Side-chain choices for a nanobody against 4-hydroxybenzoyl-CoA thioesterase

An aspartate projects from a helix of 4-hydroxybenzoyl-CoA thioesterase, from an Acidobacteriota bacterium, beside an exposed strand. That helix and strand form the site for our binder, a 124-residue nanobody. Every structure and outcome here is a computational prediction, and nothing has been measured at the bench.

Target sequence: MTDDFYRVNVRVHWADTDAAGVVWFGNFLRFFEEAEDELFRALGRTRMELIEDFGILMPRAEASCRFRSPARAEEVLEIGIAVESITDRRIAYKFEARERDTRRLVCEGAYRVACVSQKTFKATEFPAKLRGLFKRMDELVTAQRQDKSERGAGWA

Starting nanobody: QVQLQESGGGLVQPGGSLRLSCAASGFTFSSYVMSWVRQAPGEGREWVSDISSSSRATFYADSVKGRFTIARDNVKNTLYLLMDSLKSDDTAVYYCARVPLDSDDPVEDDNTHWGQGTQVTVSS

Numbering runs sequentially along each chain, without an antibody scheme. At the start, the binder's CDR2 loop pairs backbone to backbone with target I86 and reaches the aspartate, target D138. Every edit is to the binder, and each variant is built on and compared with the current lead, the best design so far.

1. Q: What does V33->S do in CDR1? A: Predicted affinity rises, and this variant becomes the current lead. Valine rests against target K135, whereas serine only grazes K135 and E139. Binder D50, already salt-bridged to that lysine, now packs against it too, so the smaller residue may give the charged pair room to settle.

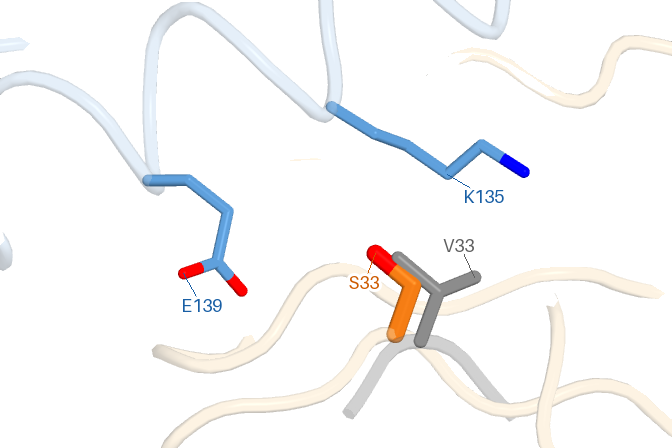
V33->S beside target K135 and E139, with the old side chain gray, the new one orange and target residues blue. Throughout, dashed lines are the polar contacts of just the one model drawn; the description keeps to bonds found in a majority of the models.

2. Q: How does S52->G fare in CDR2? A: It is predicted to be harmless, but without a gain it is not kept. Serine lies against target K135 and D138 and hydrogen-bonds to the aspartate, while glycine just brushes K135. Binder S33 now packs against that lysine, perhaps compensating.

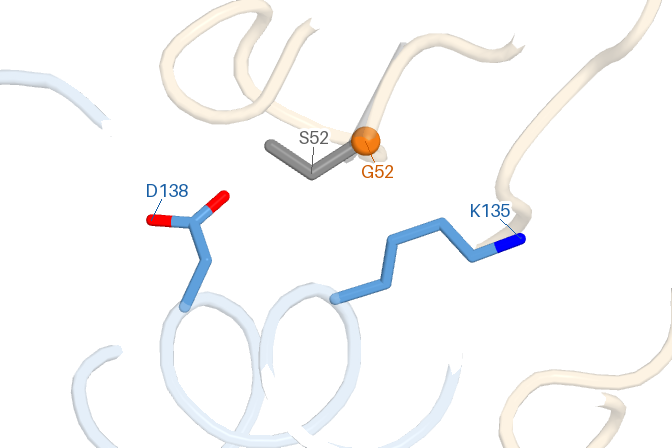
S52->G with target K135 and D138.

3. Q: What comes of S55->G + D110->P, in CDR2 and CDR3? A: The pair brings a predicted gain, and both edits are carried forward. Position 55 only skims target D138 before and after, and position 110 has no lasting target contact in either form. The contacts do not explain the gain. Glycine and proline could favor a useful loop shape, but neither can be credited alone.

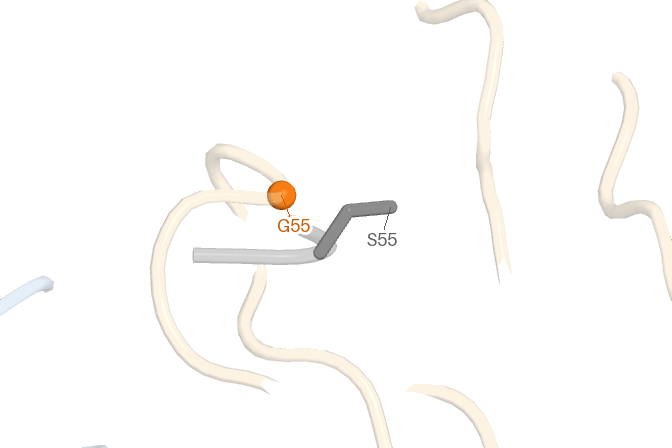
S55->G, with no target residue near enough to draw.

4. Q: What happens with S54->Y in CDR2? A: The edit is predicted to be helpful and joins the current lead. Tyrosine gives up serine's side-chain hydrogen bond to target D138, keeps the backbone one, and lies across target D138, E139 and T142. The pose shifts, and binder G55 and R56 add hydrogen bonds to the aspartate. The ring probably helps by covering helix surface that serine cannot reach.

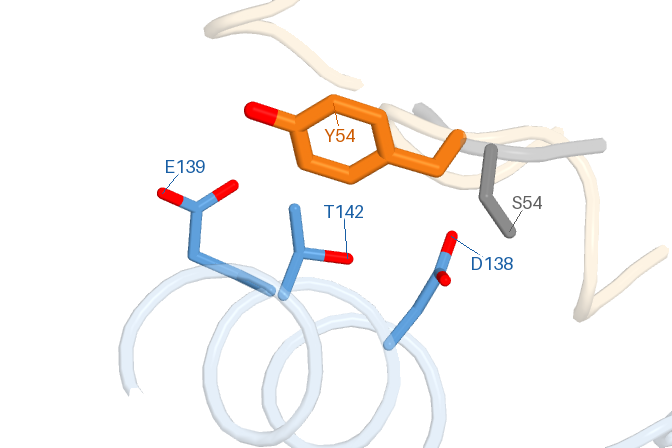
S54->Y with target D138, E139 and T142.

5. Q: Does D104->T in CDR3 make a difference? A: Predicted affinity holds about level, so the aspartate stays. It touches target K129 and hydrogen-bonds to the backbone of target G132, which threonine scarcely reaches. Elsewhere, binder S53 gains a hydrogen bond to target E139 and binder R56 loses one to target D138. These changes may roughly cancel.

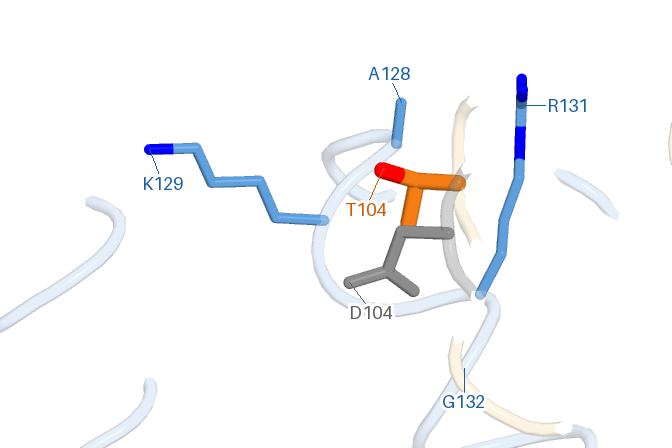
D104->T with target A128, K129, R131 and G132.

6. Q: What about Y54->R + D102->S? A: Predicted affinity falls, and the current lead stands. Arginine makes a salt bridge with target D4, but loses the ring's packing against target E139 and T142 and approaches the positive target R145. In CDR3, serine nearly lets go of target R136. Binder R56 also loses its salt bridge to target D138. This variant alone cannot say which edit is responsible.

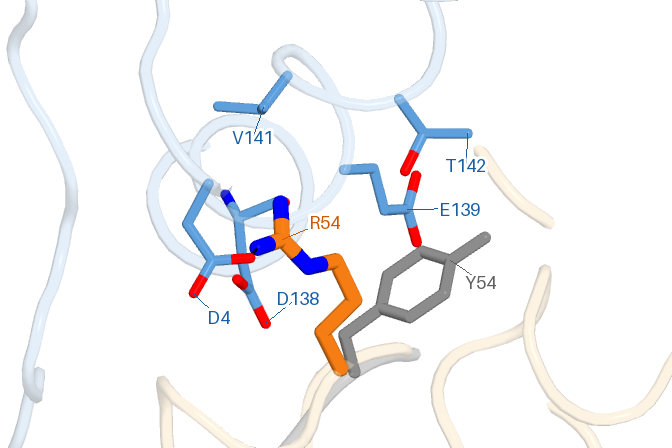
Y54->R with target D4, D138, E139, V141 and T142.

7. Q: Where does S53->R in CDR2 take us? A: To a large predicted loss. Serine sits lightly by target D138 and E139, and arginine packs against E139 without forming a salt bridge. Meanwhile, binder D102 loses its contact with target R136, and binder D104 its bond to target G132. The added bulk may disturb CDR3, however suitable the charge looks.

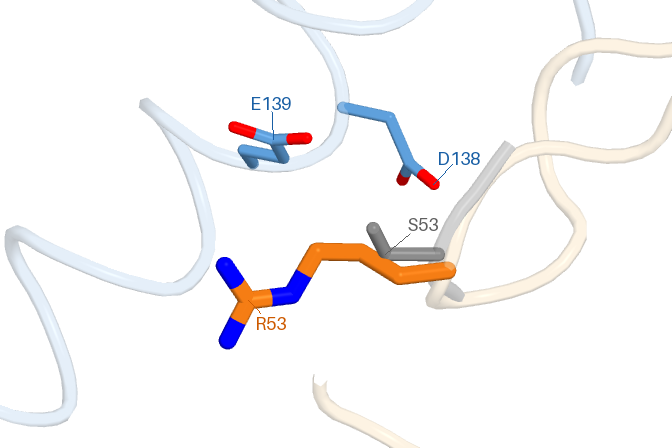
S53->R with target D138 and E139.

8. Q: How does Y54->H compare with the current lead? A: Predicted affinity is about the same, and tyrosine remains. Histidine keeps the backbone hydrogen bond to target D138 and the packing against target T142, though it covers less of the helix. A flat ring against that threonine seems to be enough.

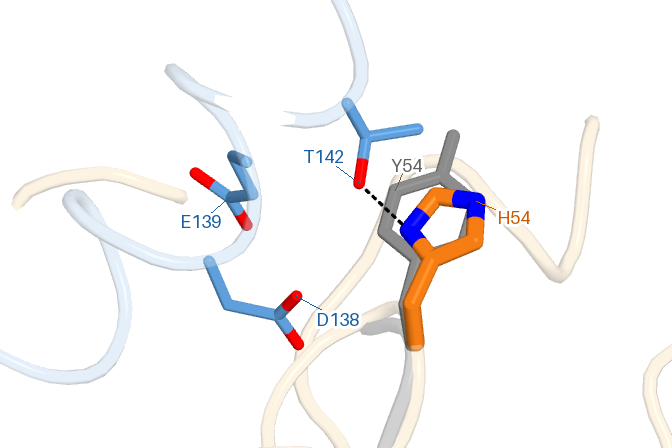
Y54->H with target D138, E139 and T142.

9. Q: What follows from L101->N in CDR3? A: The swap is predicted to be harmless, and is not carried forward. Leucine leans on target E139, while asparagine hydrogen-bonds to it. A glutamate offers both a carbon stem and a polar tip, which may be why either partner serves.

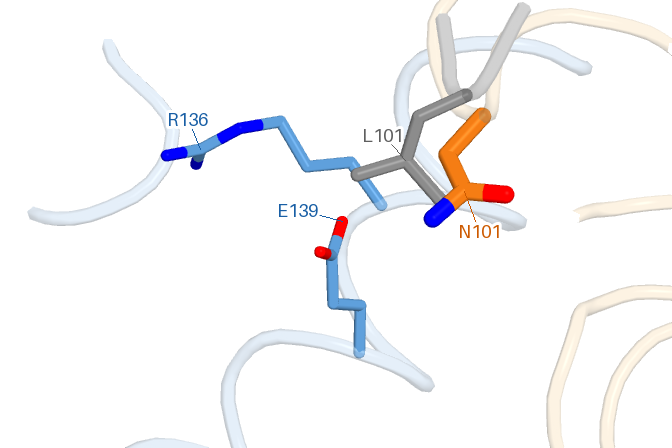
L101->N with target R136 and E139.

10. Q: What does Y54->R do on its own? A: It is predicted to be harmful, even with binder D102 intact. Arginine again pairs with target D4 and comes close to target R145, and it hydrogen-bonds to target T142 where the ring packs. The pose moves, costing binder G55 and R56 hydrogen bonds to the helix. Charge repulsion and lost packing plausibly outweigh the new salt bridge.

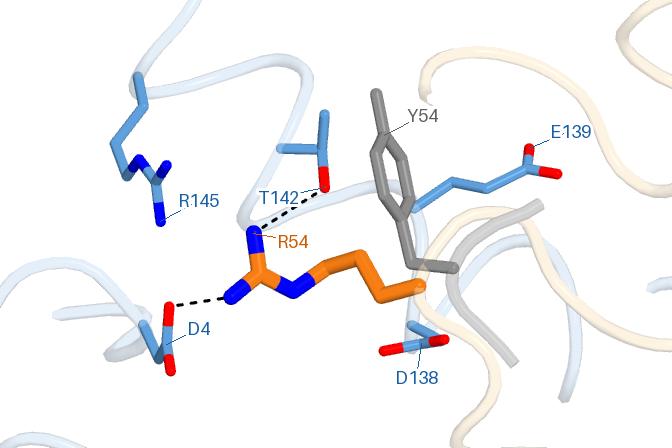
Y54->R with target D4, D138, E139, T142 and R145.

11. Q: What is the effect of R56->Q in CDR2? A: Predicted affinity falls sharply. Arginine forms salt bridges with target D4 and D138, and hydrogen-bonds to target T142 and the backbones of V83 and D138. Glutamine, in a shifted pose, retains only the backbone pairing with target I86 and packing against D138. A shorter, neutral side chain apparently cannot tie these parts of the target together.

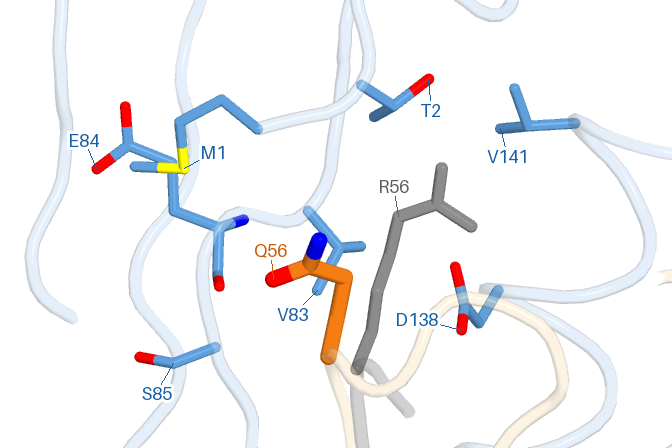
R56->Q with target residues including V83, E84, S85, D138 and V141.

12. Q: And S52->R? A: The predicted loss is large. Serine fits against target K135 and D138, but with arginine the complex has no reliable modelled arrangement, so new contacts cannot be read. Since glycine is tolerated here, lack of room is a likely cause, perhaps with repulsion from the lysine.

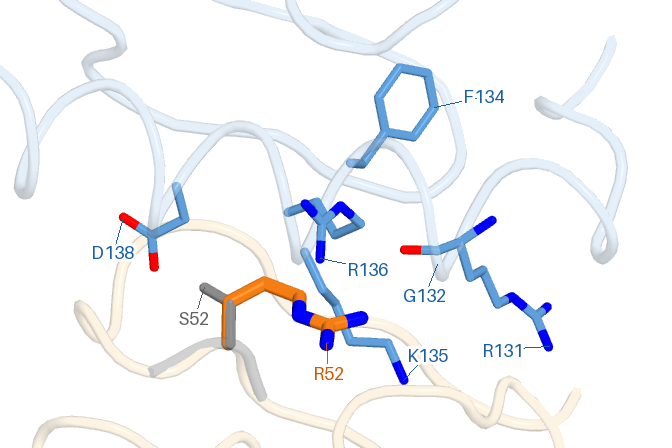
S52->R laid onto the earlier design's pose, with target R131, G132, F134, K135, R136 and D138.

13. Q: How does the design respond to A57->E in CDR2? A: Predicted affinity falls steeply. Alanine's methyl group rests on target I86, and the glutamate variant cannot be placed with confidence. A longer, charged side chain probably fits poorly against this nonpolar spot.

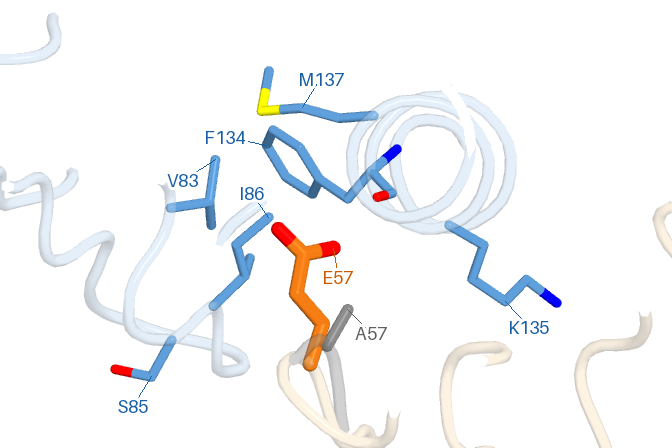
A57->E laid onto the earlier design's pose, with target V83, S85, I86, F134, K135 and M137.

14. Q: What would you expect of R56->N? A: It is predicted to be very harmful. Arginine's salt bridges to target D4 and D138 are no longer possible, and no trustworthy pose emerges. Asparagine is neutral like glutamine and shorter still, which supports a need for reach, charge or both.

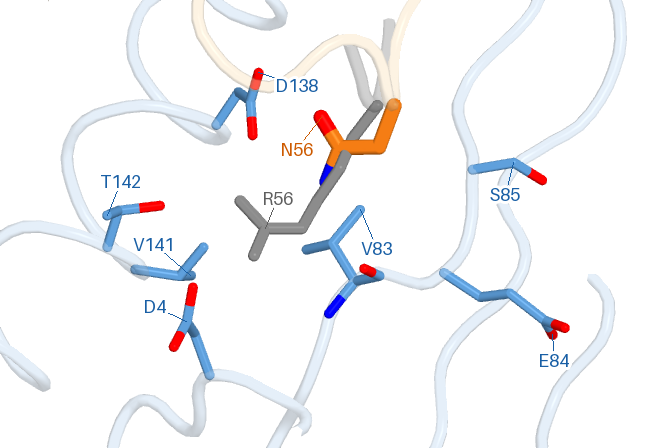
R56->N laid onto the earlier design's pose, with target residues including D4, V83, D138 and T142.

15. Q: What does S30->K + R56->Q give? A: A large predicted loss results. In CDR1, serine grazes target E139, and lysine finds no steady partner. The pose shifts, and glutamine again keeps only its backbone pairing with target I86 and packing against D138. R56->Q alone suffices for a large drop, and a positive charge at position 30 does not rescue it.

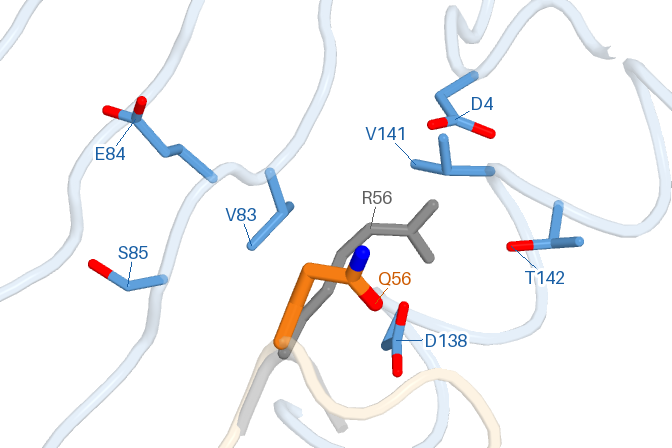
R56->Q with target D4, V83, E84, S85, D138, V141 and T142.

16. Q: How does A57->S turn out? A: Predicted affinity falls far below that of the current lead. Serine trades packing against target I86 for a hydrogen bond to the backbone of target F134. Binder S53 gains contacts with target E139, while binder Y54 and D102 lose their packing against target E139 and R136, respectively. Even a small polar group seems a poor substitute for the nonpolar contact.

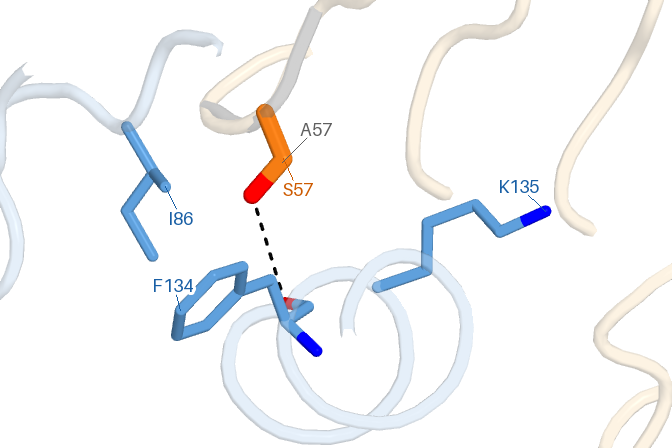
A57->S with target I86, F134 and K135.

17. Q: What happens with Y54->H + A57->W? A: Together they are predicted to be strongly harmful. No dependable pose shows what becomes of tyrosine's contacts with the helix or alanine's with target I86. Because Y54->H alone changes little, suspicion falls on tryptophan, which is largely nonpolar but probably too big.

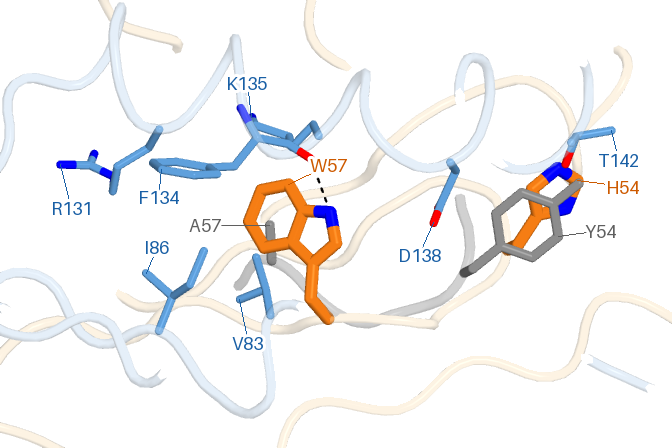
Y54->H + A57->W laid onto the earlier design's pose, with target residues including I86, F134, D138 and T142.

The best design overall is variant 4, carrying V33->S + S54->Y + S55->G + D110->P. Its predicted affinity is far above that of the start, and its interface is modelled with confidence.

Final nanobody: QVQLQESGGGLVQPGGSLRLSCAASGFTFSSYSMSWVRQAPGEGREWVSDISSYGRATFYADSVKGRFTIARDNVKNTLYLLMDSLKSDDTAVYYCARVPLDSDDPVEDPNTHWGQGTQVTVSS

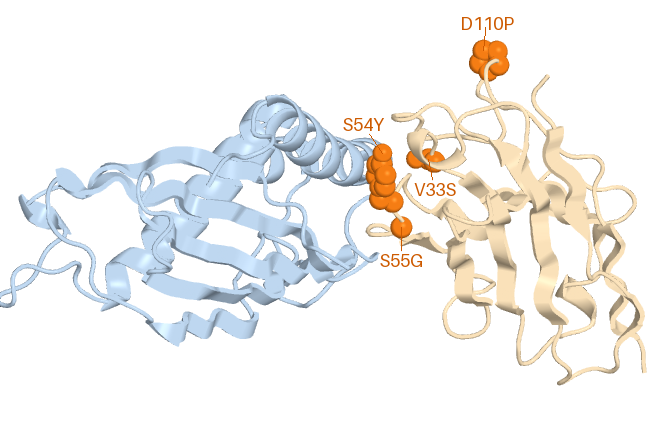
The whole final complex, target pale blue and binder pale orange, with side chains that differ from the start as orange spheres.

So what does this target want from a binder? The predictions favor an interface carried by CDR2: arginine at 56 to bridge target D4 and D138, alanine at 57 against target I86, and tyrosine or histidine at 54 over target T142. They favor small residues at 52 and 53, serine over valine at 33, and G55 with P110, tested only together. In CDR3, positions 101 and 104 each tolerate the polar substitute tried.

The modelled interface also includes positions never varied. Binder D50 pairs with target K135, binder T58 bonds to the strand's backbone, binder F59 spans strand and helix, and binder K65 pairs with target D88 and E125.

The predictions argue against a neutral amide at 56, added polarity or bulk at 57, and arginine at 52, 53 or 54, despite the acidic target residues nearby.